# A minibinder against a Pedobacter DUF306 protein

A phenylalanine set among glycines marks the binding site on this target, a DUF306 domain-containing protein from Pedobacter. The site spans several strands and their neighboring loops, and the binder is a helical protein of 86 residues. All structures here are modeled, and every verdict on binding is a prediction drawn from those models, not a measurement.

Target sequence: MKNYLYVLFLACLLGSCLEKVDLASLNGSKWELTELPGKTLPANGKGTLNIDGNKIGGKAFCNGFGGSVEVTGNKIRIGEIISTKMFCEQLSEFEQAYISALERANTVKMEGAKLVLSDDGQKLLVFSKTN

Starting binder: NPLSDSEFIELMERLLEIFEENREEDYPEAASQVIDELRRRGLEDDLERALAEILEAIVEGETSEIWIFMAEYYLEEVIEELREQQ

Predicted structure:
Amino acid sequence: MKNYLYVLFLACLLGSCLEKVDLASLNGSKWELTELPGKTLPANGKGTLNIDGNKIGGKAFCNGFGGSVEVTGNKIRIGEIISTKMFCEQLSEFEQAYISALERANTVKMEGAKLVLSDDGQKLLVFSKTN
Amino acid sequence: NPLSDSEFIELMERLLEIFEENREEDYPEAASQVIDELRRRGLEDDLERALAEILEAIVEGETSEIWIFMAEYYLEEVIEELREQQ
């Protein structure tokens, strides 16, 4: 009985260590931005993130965007971001901050049901799942 | 003049199928039909404006996987929005 408890405990610890973000588990997932540190998100626009395979896309408050993504363990690399070119005066600063944060992100994790992107431990973006 | 919501959904689903099957020769005509309907509906929604710009880029030759993925995402979002209103 004690041996089963230790094995179960170790399995839980190993399972926790292996609960890193897996790109395959993010496949087809859709996210809405809930935190952009240093800013109060506007009521009239949304940051979103759709993940499928090695591609991302979504709305950067005003413009649509797309790019490539790689996730390995807790590391994330977002690159080749392209966007539509509409001008939305009131949303421009949020759009620039959102795209910049995506480009700077190097770490990904789940905090409960939230997806968190960070730069060397500094939180950049927090998302809630939309479906 | 605008299509019904159901007819517009069918038009966008046809374009999604064309993208999913990589039928690039059909992109200009099928995307243009969706663009024209978006414009008839007024383009006052940011989602519809972004979709129209993405599809216009594709008609002009931007057919990379990232552009197509953006188009598919926005098509699905507009379809979902219309279905929720029914």

Binder helix 3 lies against the target loop at T84 to M86, while helix 4 covers the strands around target F65 and reaches I82. Each candidate is built on and compared with the template, the best design up to that point. All replacements are in the binder.

## The T84 loop and the surrounding helices

E53P alters a helix 3 glutamate that rests against target T84 and M86 and hydrogen-bonds to the K85 backbone. Evaluated for its effect on binding, it is predicted to be neutral, and the template stays. Proline keeps the T84 and M86 contacts without the hydrogen bond, which suggests that this bond is dispensable.

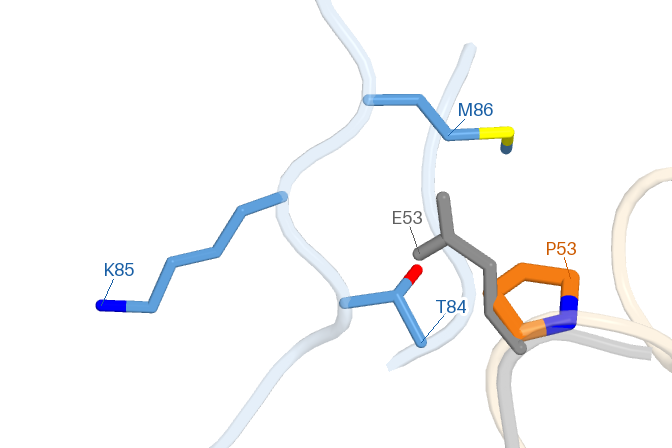
E53P beside target T84, K85 and M86, with the old side chain in gray, the new one in orange and target residues in blue. Each close-up shows one of several predicted models, with close polar atoms joined by dashes; some don't hold up in repeat predictions, and the text doesn't count them.

R39E reverses a charge in helix 2, where the arginine has no lasting contact with the target. The bottom line is essentially unchanged predicted binding, so the replacement is not kept. The glutamate also stays clear of the target, probably too distant for its charge to matter.

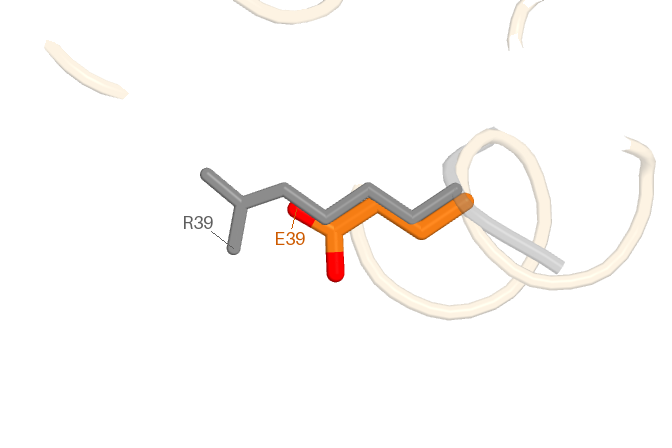
R39E, with no target residue near enough to be drawn.

I54Q and M70Y come together. The isoleucine touches target T84, and the methionine lies over target F65, G66 and I82. This candidate is predicted to bind less tightly and is dropped. Its pose differs: binder Q54 has no settled contact, while Y70 keeps G66 and I82, loses F65 and hydrogen-bonds to the target's G67 backbone. Lost nonpolar packing or the bulk of the ring could be responsible, but the two replacements cannot be separated.

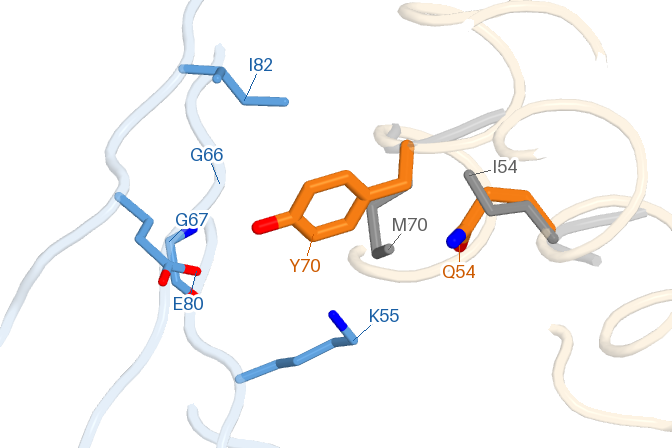
M70Y and I54Q, with the old binder overlaid on the new pose, near target K55, G66, G67, E80 and I82.

## Between target C62 and T84

A50N replaces a helix 3 alanine that only grazes target G64, T84 and M86. The computed verdict is stabilizing for binding, and this candidate becomes the template. The asparagine hydrogen-bonds to the backbone of target C62 and G64 and to T84, and sits against N63. Its short amide can both donate and accept hydrogen bonds, and appears to link the two sides of a polar niche. This seems to outweigh the bonds lost from binder E53 to target K85 and from binder Y73 to target T48.

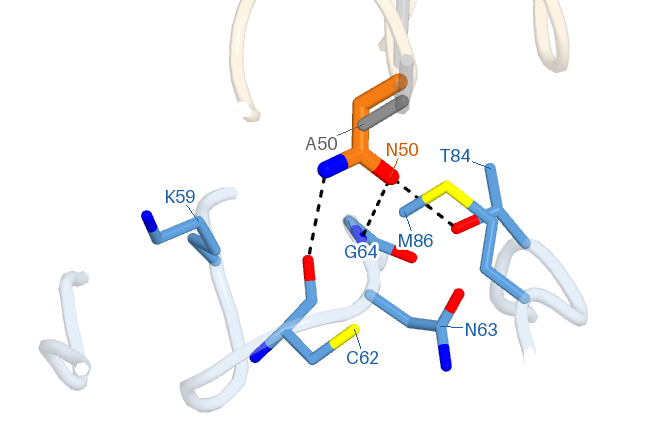
A50N among target K59, C62, N63, G64, T84 and M86.

N50M removes that amide, and the accompanying Y73N removes a helix 4 ring that leans on the target's own N50. The predicted effect is unfavorable, and neither is kept. Methionine touches target N63, T84 and M86 but forms none of the asparagine's hydrogen bonds, and binder N73 hardly reaches target N50. Salt bridges from binder D46 to target K59 and from binder E77 to target K30 also disappear. The missing hydrogen bonds are a plausible cause, although Y73N may contribute.

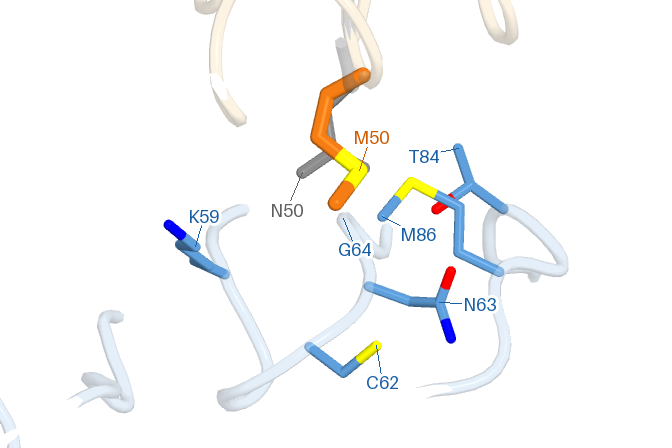
N50M near target C62, N63, G64, T84 and M86.

N50K changes only the asparagine bonded to target C62, G64 and T84. The result is much poorer predicted binding, so asparagine stays. Lysine retains the C62 backbone bond and the N63 contact but loses G64 and T84, and the same salt bridges are lost again. A long side chain that only donates hydrogen bonds apparently cannot stand in for the amide, and its charge may be unwelcome near target K59.

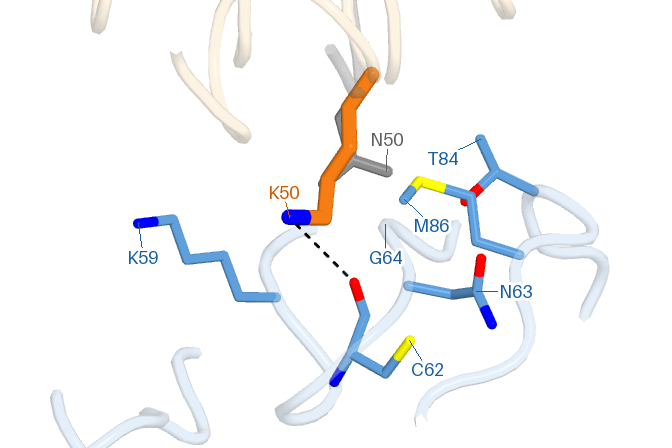
N50K near target K59, C62, N63, G64 and T84.

## The strand face and the edges of the site

F69E replaces a helix 4 phenylalanine that spreads over target N50, D52, K55 and I56. The candidate is expected to bind far less tightly and is discarded. Glutamate touches only K55, and a new salt bridge from binder E65 to that lysine does not compensate. The likely cost is the loss of a broad, flat cover for the strands, perhaps compounded by placing an acid near target D52.

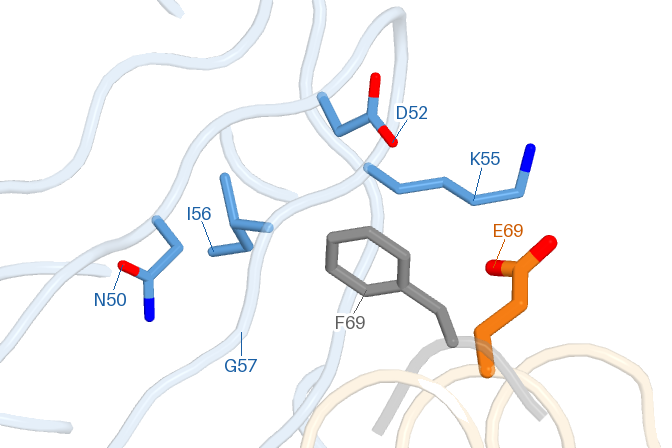
F69E over target N50, D52, K55, I56 and G57.

R49S shortens a helix 3 arginine that just brushes target M86 in this template. The modeled verdict is neutral for binding, and the template is unchanged. Serine rests against M86, so this edge contact seems to need neither length nor positive charge.

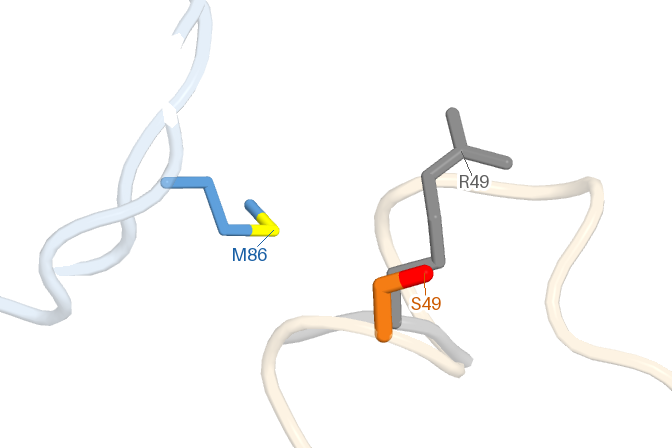
R49S beside target M86.

L47D puts an acid in place of a helix 3 leucine that makes no consistent target contact. The predicted effect is favorable, and the candidate becomes the template. The aspartate forms a salt bridge with target K59, which likely explains the gain, since a previously idle position now meets a complementary charge. Other contacts shift too: binder E53 and Y73 regain their hydrogen bonds, while binder E77 loses its bridge to target K30.

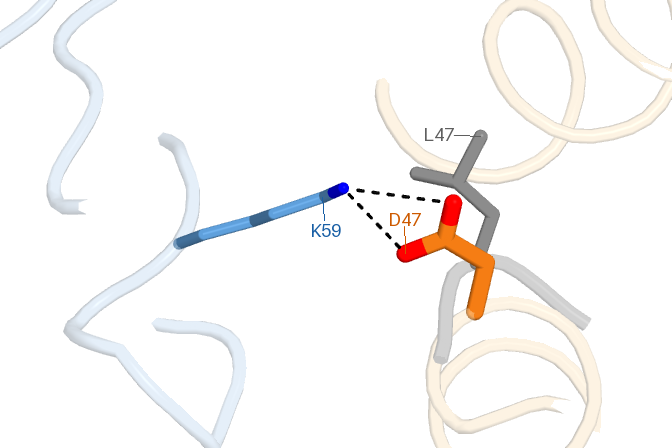
L47D beside target K59.

F69I keeps a hydrophobic side chain where the ring covers target N50, D52 and K55 through G57. The bottom line is far poorer predicted binding, and phenylalanine is retained. Isoleucine reaches D52, K55 and I56 but not N50 or G57. Binder E65 pairs with target K55, while binder E72 comes close to the like charge of target D52. Hydrophobicity alone thus appears insufficient, and the reach and flatness of the ring probably matter.

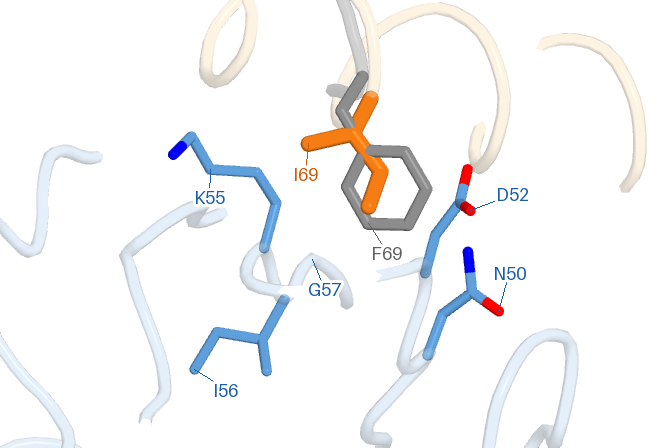
F69I over target N50, D52, K55, I56 and G57.

I66N and F69Q make two helix 4 positions polar, the isoleucine lying on target G66, G67 and I82 and the phenylalanine on its strand patch. Binding is expected to be far weaker, and the pair is dropped. Binder N66 hydrogen-bonds to target K55 and the E80 backbone and keeps G67 and I82, while binder Q69 touches only K55. Loss of the ring could account for the decline, as in the single replacements, so the effect of I66N remains unknown.

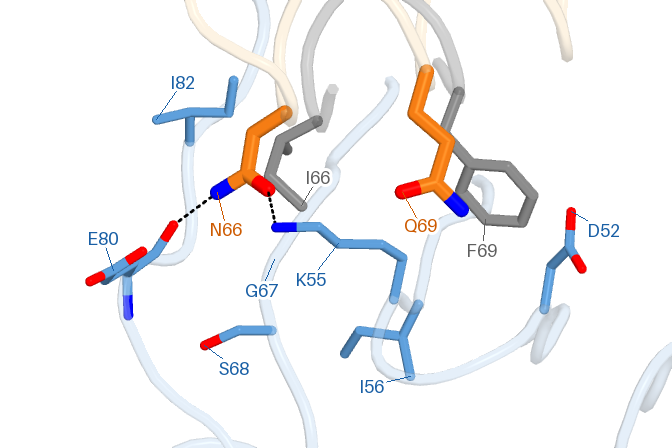
I66N and F69Q near target D52, K55, I56, G67, E80 and I82.

## Along helix 4 and the rim

Y73V and Y74F replace adjacent tyrosines. Binder Y73 hydrogen-bonds to target T48 and touches target N50 and G58, while Y74 rests on target G64. The pair is predicted to stabilize binding, and both replacements enter the template. Valine keeps only the contact with target N50, but phenylalanine now lies across G58, K59 and G64. A ring without a hydroxyl may settle more readily on this glycine-rich surface, and the smaller neighbor may give it room. Neither replacement is tested alone, so the credit belongs to the pair.

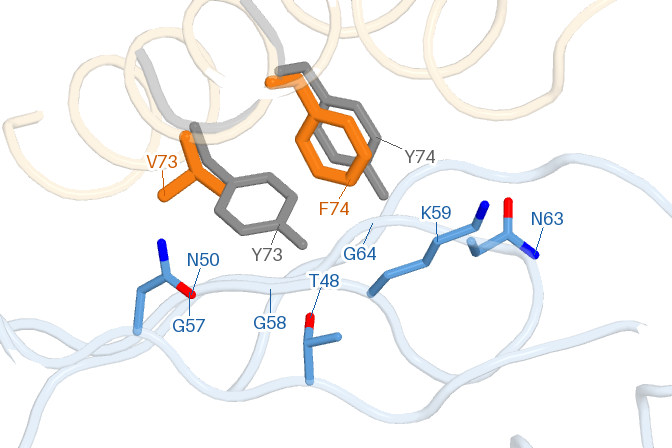
Y73V and Y74F near target T48, N50, G58, K59 and G64.

D46S and E53L both fall in helix 3. The aspartate has only glancing contact with target K59, C62 and M86, and the glutamate touches target T84 and bonds to the K85 backbone. The computed effect is neutral, and neither is adopted. Serine hydrogen-bonds to K59, and leucine lies against T84 and M86. These may be even trades, particularly as binder D47 already offers K59 an acidic partner.

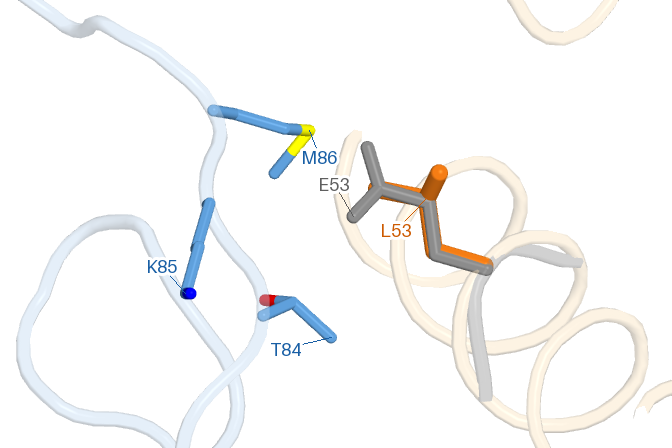
E53L beside target T84, K85 and M86.

E53D shortens the same glutamate on target T84 and K85. Predicted binding is about the same, so the template stands. Aspartate loses the backbone bond and only skims T84 and M86, suggesting that even close packing here adds little.

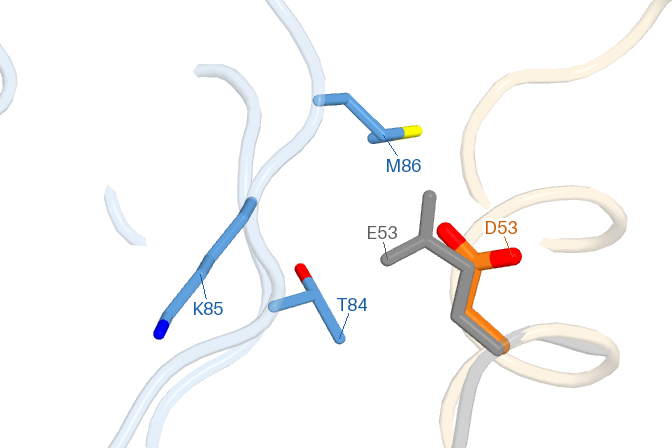
E53D beside target T84, K85 and M86.

E65D shortens a helix 4 glutamate that lies against target K55. The candidate is predicted to bind about as tightly and is not carried forward. Aspartate scarcely reaches the lysine, so that contact appears to be minor.

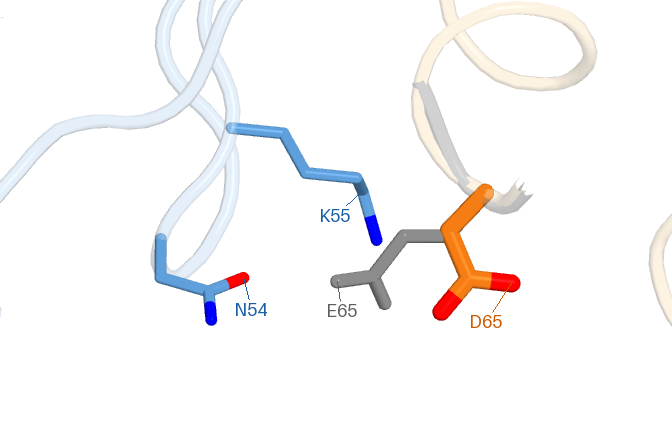
E65D near target N54 and K55.

F69T and V73H replace the ring on the strand patch and the valine touching target N50. The modeled verdict is destabilizing, and the template is retained. Threonine contacts only target K55, histidine hydrogen-bonds to target N50, and binder F74 loses target G58. The decline fits the other losses of F69, though it is less severe. Histidine may offset part of the cost, but no candidate isolates it.

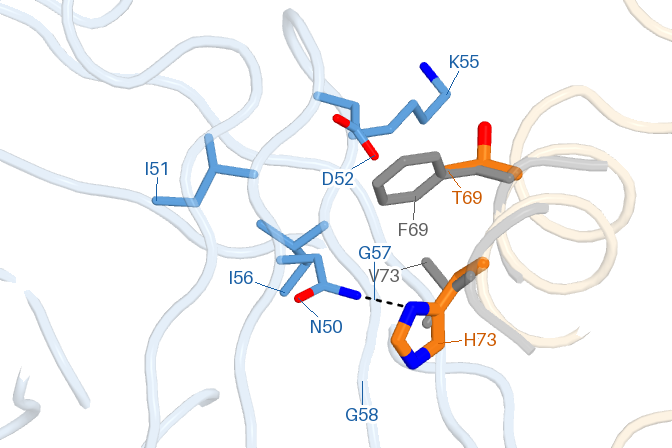
F69T and V73H over target N50, D52, K55, I56, G57 and G58.

E53I puts a branched hydrophobe in place of the glutamate that meets target T84 and the K85 backbone. The predicted effect is neutral, and glutamate stays. Isoleucine touches T84 and M86 without the hydrogen bond, consistent with a position that tolerates varied chemistry.

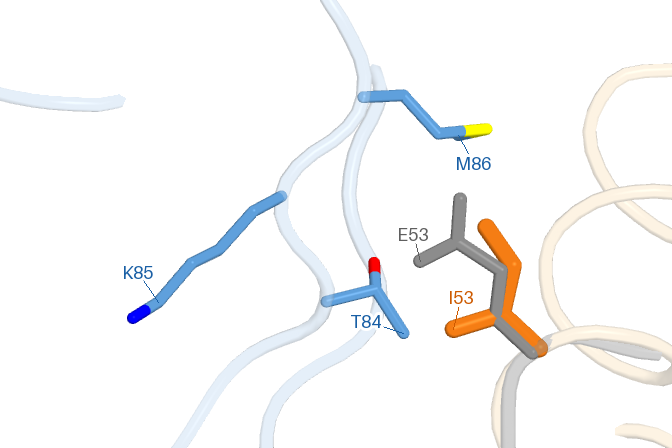
E53I beside target T84, K85 and M86.

## The whole interface

The best design carries L47D, A50N, Y73V and Y74F. It is predicted to bind far better than the starting binder, and its interface is modeled with confidence.

Final binder: NPLSDSEFIELMERLLEIFEENREEDYPEAASQVIDELRRRGLEDDDERNLAEILEAIVEGETSEIWIFMAEVFLEEVIEELREQQ

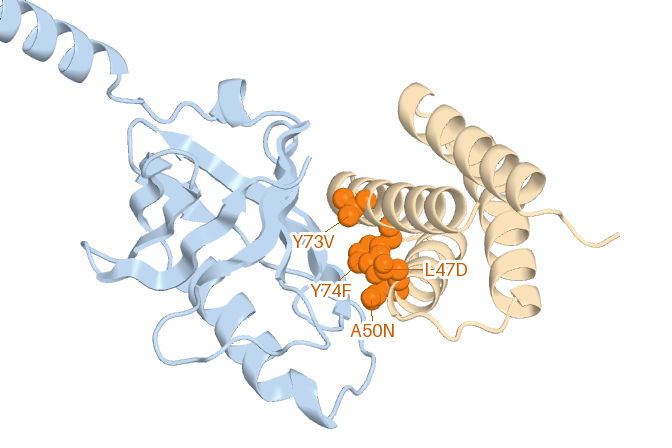
The final complex, with the target in pale blue, the binder in pale orange and side chains that differ from the start as orange spheres.

The predictions favor a short amide at binder position 50, bonded to target T84 and the C62 and G64 backbone, and a flat aromatic ring at binder position 69, covering the target strands from N50 to G57. They also favor an acid at binder 47 facing target K59, and valine at 73 together with phenylalanine at 74, whose ring covers target G58, K59 and G64. Nonpolar binder residues I54, I66, W67 and M70 complete the surface against target F65 to G67, I82 and T84, although their individual contributions are untested.

Binder positions 39, 49, 53 and 65, and probably 46, accept the replacements tried with little predicted effect. The models argue against lysine at binder 50, with weaker evidence against methionine, and against combining I54Q with M70Y. Most consistently, they disfavor giving up the ring at 69, whether for a charged, polar or aliphatic side chain.